The target is a Nudix hydrolase domain-containing protein from Sphingobacteriales.

Target sequence: MFLFNVRVYGLLINEQNQILISDEEHQTVQFSKFPGGGLEYGEGLIDALKREFMEECETEIEVLDHIYTTDFFEKSSFNESQIISIYYLVKPLQTLKCHISTSICDFTSDALVKQSFRWIPIQDLTEADVTFLTDKIAIQKLQAAWKKKEA

Starting minibinder: RRRERYERLYEELLELAKELLEAVEENEKLSDEEKEKVRDLVAEIFYNMSDSDPDGEDTLKDLKHSVEIIRKALKALADDEFSVEEFEEIFRRR

All structures here are modelled, and every effect on binding is a prediction rather than a measurement.

The first candidate is E44I/D62Y. Binder E44, on helix 2, touches target S77 and F132, has a backbone hydrogen bond with S77, and lies near the like-charged target E74. Binder D62, on helix 3, rests against target F78 and N79. This variant is predicted to bind far more weakly than the starting design, which remains the reference. No reliable bound arrangement emerges, so contacts cannot explain the loss.

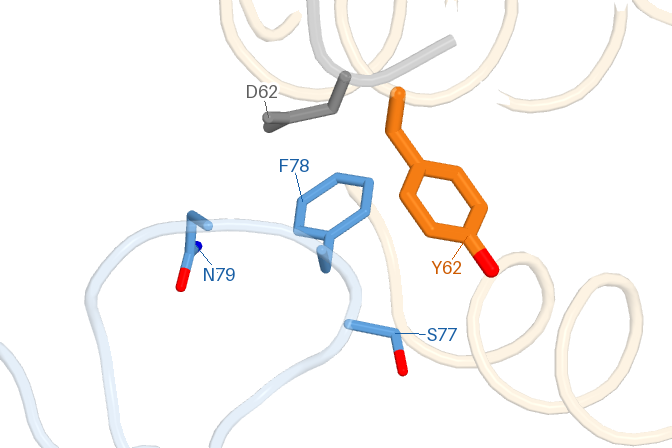
D62Y, with the old side chain in gray, the new one in orange, and target S77, F78 and N79 in blue. Throughout, dashed lines are the polar contacts of just the one model drawn; a bond that most other predictions lack is treated as absent in the text.

F46L/S50L alters helix 2, where F46 lies against target V29 and S50 grazes target H26. The prediction classes it as strongly affinity-reducing. The binder cannot be placed with confidence. Losing the aromatic ring may matter, but so may the added bulk at position 50.

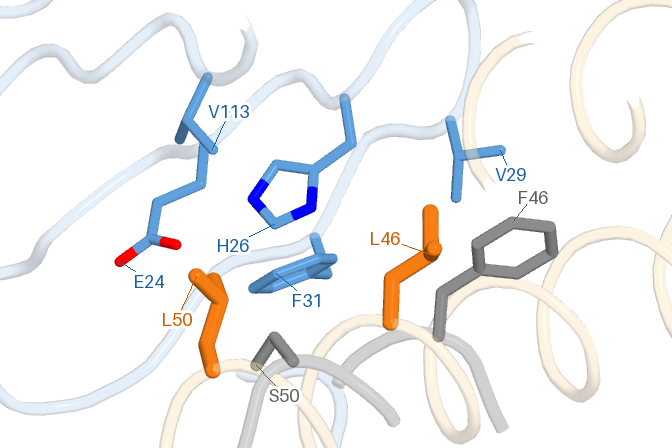
F46L/S50L near target H26, V29 and F31.

N48D/D51N swaps an amide and an acid on helix 2. N48 hydrogen-bonds to target R7 and S77, while D51 hydrogen-bonds to target N5 and forms a salt bridge with R7. Put simply, the swap is predicted to make the binder stick more tightly, and it becomes the reference. D48 takes over the salt bridge and bonds to the S77 backbone, N51 rests against R7, and binder T59 meets target F78. Binder E44 and I45 lose their backbone bonds with S77. Position 48 seems the better place for the charge, though neither mutation is tested alone.

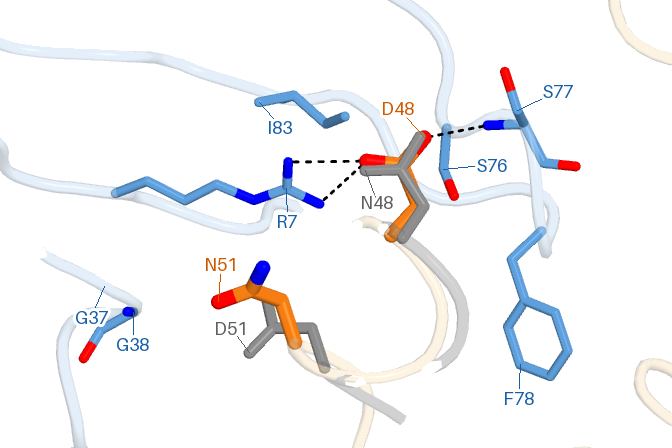
N48D/D51N near target R7, S76, S77 and F78.

E15D/F46E/L63M spans helices 1 to 3. E15 has no lasting target contact, F46 touches target V29, and L63 touches target F78. These mutations are expected to lower affinity sharply. E46 stays against V29 and hydrogen-bonds to target T28, M63 still meets F78, and D15 remains free, while binder D40 loses target T131. A carboxylate may be a poor neighbour for the nonpolar V29, although the other mutations could contribute.

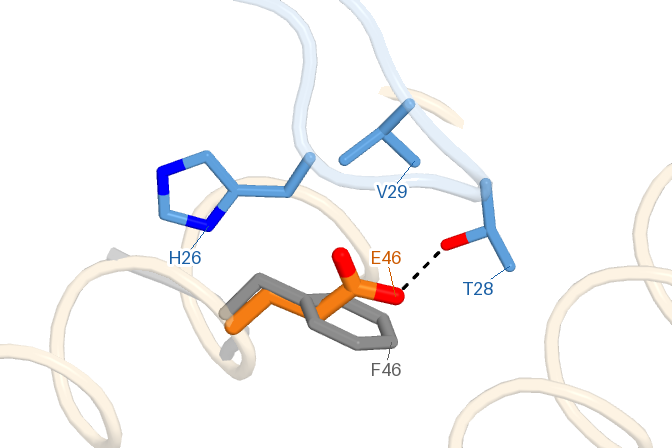
F46E near target H26, T28 and V29.

I45Y/F46K changes adjacent helix 2 residues: I45 brushes target S77 and F78, and F46 sits on target V29. Relative to the reference, this is a much weaker predicted binder. Y45 contacts S77 and F78, with a backbone bond to S77. K46 touches target H26 and V29 and bonds to the H26 backbone. The added contacts may not repay the cost of a bulky ring at 45 or a charge at 46.

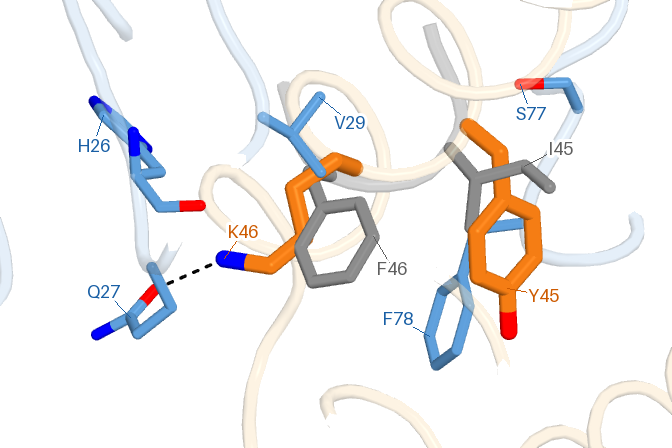
I45Y/F46K near target H26, V29, S77 and F78.

A43G removes a helix 2 methyl group that nestles against target F31 and F132. Its computed effect is strongly affinity-reducing. G43 only skims those rings and target V29. The methyl probably fills a small hydrophobic space, and glycine may also destabilize the helix.

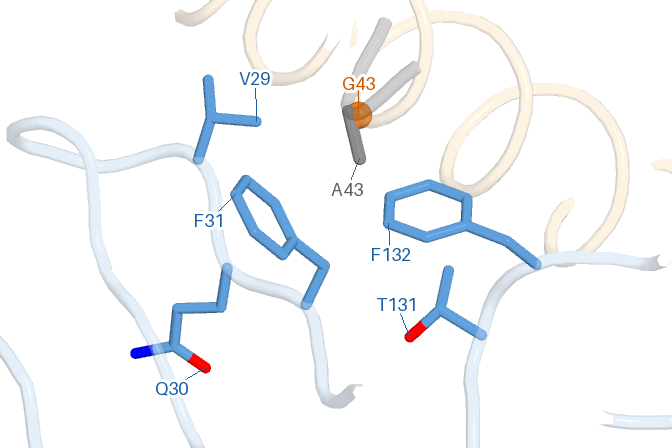
A43G near target V29, F31 and F132.

E15A/I45T replaces E15, which has no steady partner on the target, and I45, which lightly touches target S77 and F78. In short, the binder is predicted to stick about as before, and the reference is unchanged. A15 stays free. T45 and binder E44 gain backbone bonds with S77, and binder D48 adds a hydrogen bond to it. These bonds apparently bring little, or are offset by the loss of nonpolar surface.

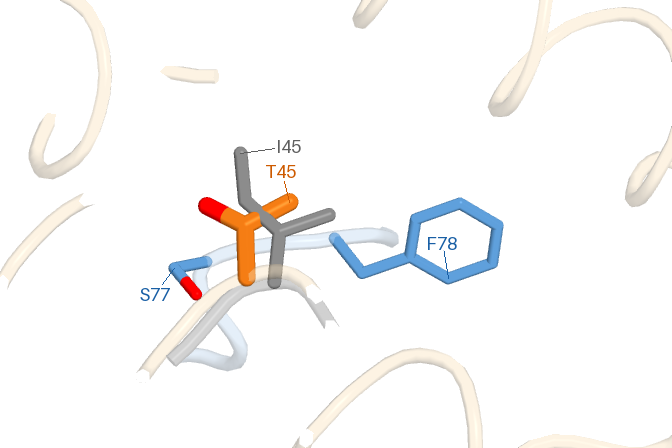
I45T near target S77 and F78.

F91H changes a helix 4 residue that leans on target S77. It is expected to leave affinity essentially intact and is not carried forward. H91 scarcely reaches S77, suggesting that this contact contributes little.

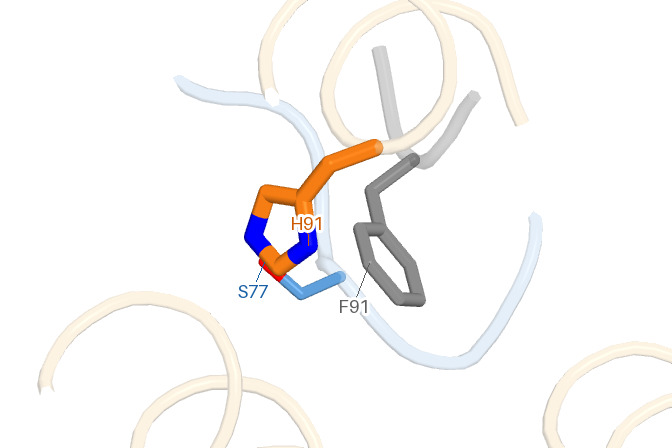
F91H near target S77.

I45L reshapes the helix 2 side chain that grazes target S77 and F78. The variant is a stronger predicted binder and becomes the reference. L45 settles against F78 and makes a backbone bond with S77. Binder E44 trades its packing against S77 for a backbone bond, and binder D48 adds a hydrogen bond to the same serine. Similar bonds appear with threonine without benefit, so leucine's fit against F78, perhaps with its preference for helices, is the likelier explanation.

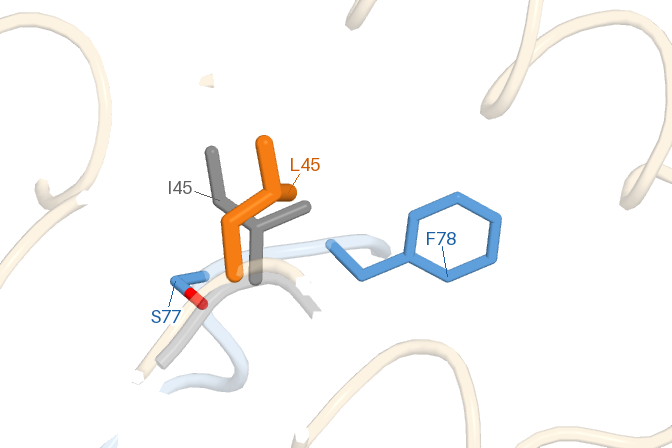
I45L near target S77 and F78.

E15N/S66F pairs a mutation at the noncontacting E15 with one on helix 3, where S66 just reaches target F78. The candidate is classed as affinity-reducing in the prediction. N15 remains free and F66 presses against F78, while binder E44 and L45 lose their backbone bonds with target S77 and binder F91 loses its contact there. The new ring may disturb how this target loop is seated.

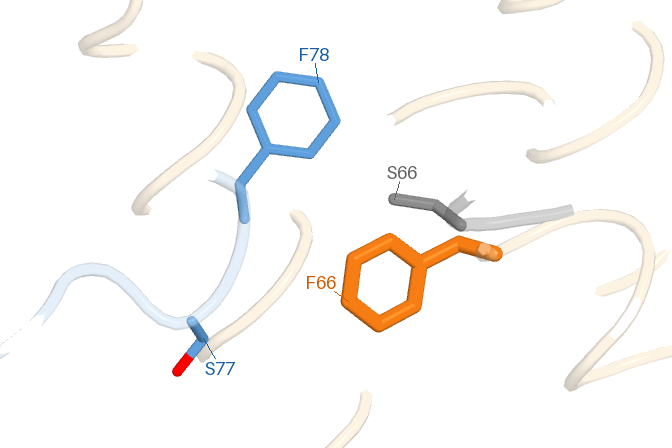
S66F near target S77 and F78.

In L41R/E44Q/V84L, neither L41 on helix 2 nor V84 on helix 4 starts with a steady target contact. E44 touches target F132, has a backbone bond with target S77, and sits near target E74. Put simply, the modelled binder sticks more tightly, and this candidate becomes the reference. R41 hydrogen-bonds to S77, Q44 keeps only the F132 contact, and L84 stays off the interface. Binder L45 and D48 each give up a bond to S77 and gain packing, against target S77 and S76 respectively. Relief of repulsion with E74 and the new arginine bond are both plausible causes, but no mutation is isolated.

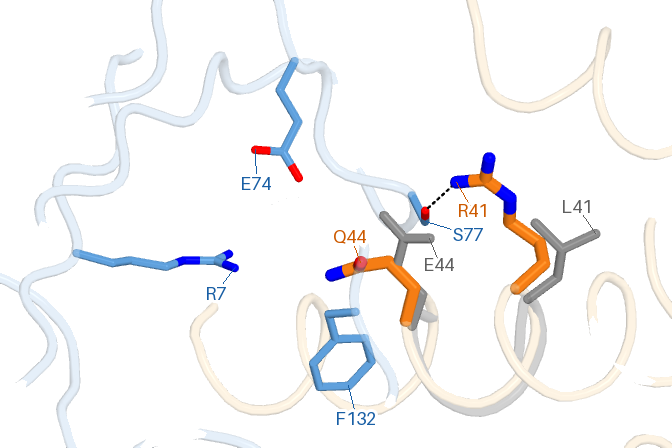
L41R/E44Q near target E74, S77 and F132.

D62N/S66F/L74I lies on helix 3. D62 touches target F78 and N79, S66 brushes F78, and L74 has no stable target contact. The set is expected to lower affinity greatly. N62 touches F78 and bonds to its backbone but loses N79, F66 lies against F78, and I74 stays free. Crowding around F78 or loss of the acid could be responsible.

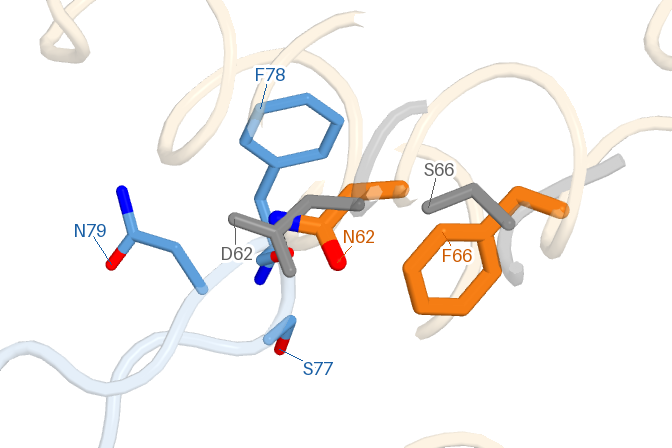
D62N/S66F near target S77, F78 and N79.

D62N/S66F makes the same replacements beside target F78 and N79 while retaining binder L74. It is predicted to be a far weaker binder than the reference. N62 and F66 make the same contacts as in the previous candidate, and binder R41 loses its bond to target S77. L74I is therefore not needed for the loss, which points to the changes around F78.

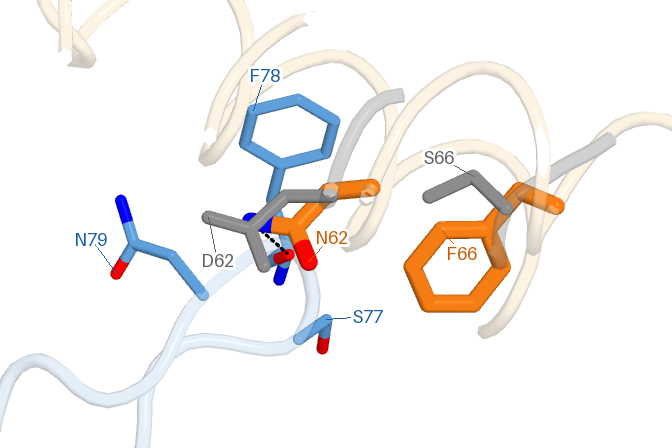
D62N/S66F with target S77, F78 and N79.

L45Y replaces the helix 2 leucine lying against target S77 and F78. The prediction marks it as strongly affinity-reducing. Y45 keeps both partners, but binder D48, T59 and F91 lose their packing against target S76, F78 and S77 respectively. Gains elsewhere, such as binder L21 against target V29, evidently do not compensate. Tyrosine seems too large here, consistent with I45Y/F46K.

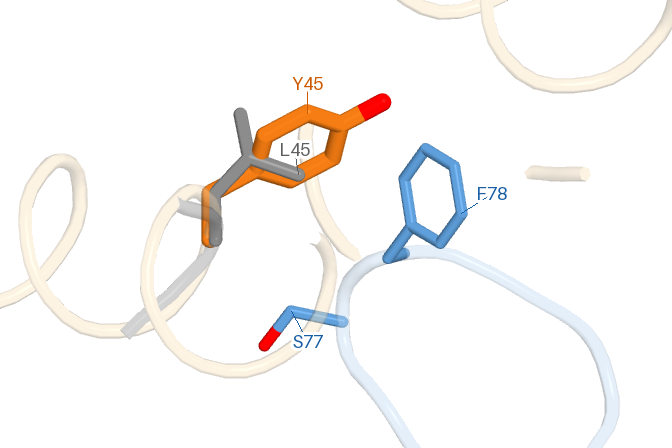
L45Y near target S77 and F78.

Q44W/F46Y enlarges two helix 2 residues, Q44 against target F132 and F46 against target V29. In plain terms, the binder is predicted to stick far less tightly. W44 still touches F132, but Y46 meets target H26 instead of V29, and binder D40 loses target T131. Either larger side chain might spoil the fit.

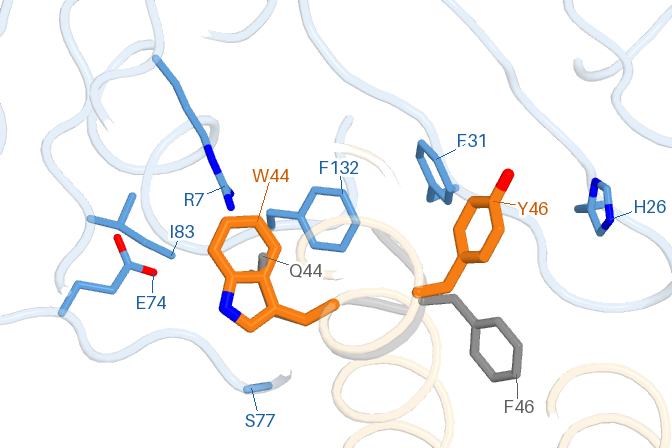
Q44W/F46Y near target H26, F31, E74 and F132.

A43G/Y47S/S66F changes helices 2 and 3. A43 touches target F31 and F132, Y47 hydrogen-bonds to target Y9 and lies against target F31, K33 and F132, and S66 grazes target F78. The combination is expected to lower affinity severely. No dependable bound structure is available to explain this. Losing the tyrosine is plausibly costly, but A43G alone already causes a large predicted loss.

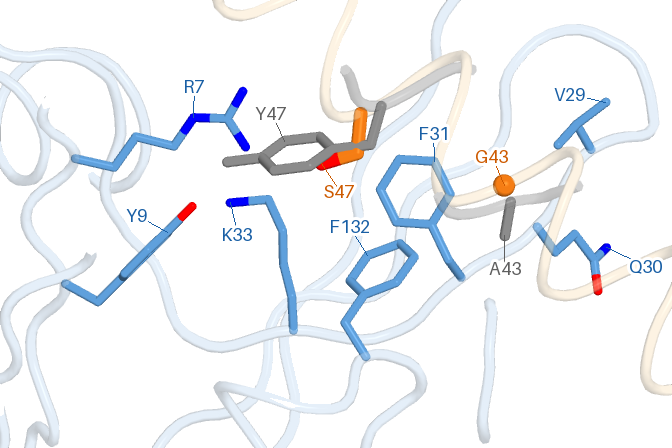
A43G/Y47S near target Y9, F31, K33 and F132.

The best design carries L41R/E44Q/I45L/N48D/D51N/V84L. It has a confidently modelled interface and is predicted to bind far better than the starting design.

Final sequence: RRRERYERLYEELLELAKELLEAVEENEKLSDEEKEKVRDRVAQLFYDMSNSDPDGEDTLKDLKHSVEIIRKALKALADDEFSLEEFEEIFRRR

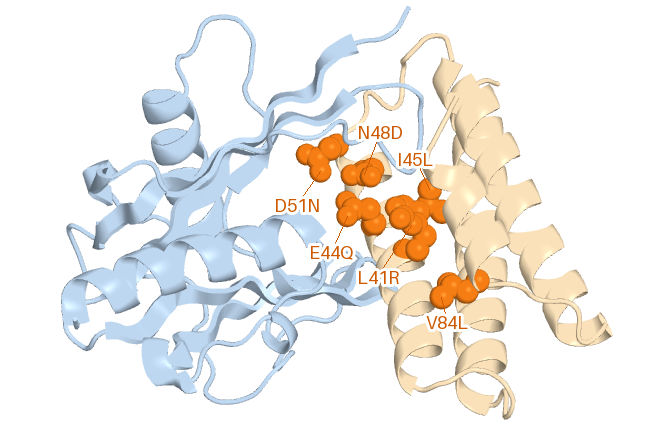
The final complex, with the target in pale blue, the binder in pale orange, and side chains that differ from the start as orange spheres.

The predictions favor a binder whose helix 2 carries most of the interface. Against target V29, F31 and F132, they favor alanine at binder position 43 and support keeping F46 and Y47, the latter also bonding to target Y9. Every candidate replacing either aromatic residue fares much worse, though always with other mutations present. Near target R7, the preferred arrangement is an acid at 48 and an amide at 51. Neutral Q44, in place of an acid near target E74, is favored in combination with R41 bonding to target S77.

Target F78 is best accommodated by leucine at binder position 45, together with binder M49, S52, T59, D62 and L63 and a small residue at 66. The predictions argue against glycine at 43 and tyrosine at 45 and, less directly, against a charge at 46, phenylalanine at 66 and replacement of D62. They favor a close fit over extra bulk or hydrogen bonds alone.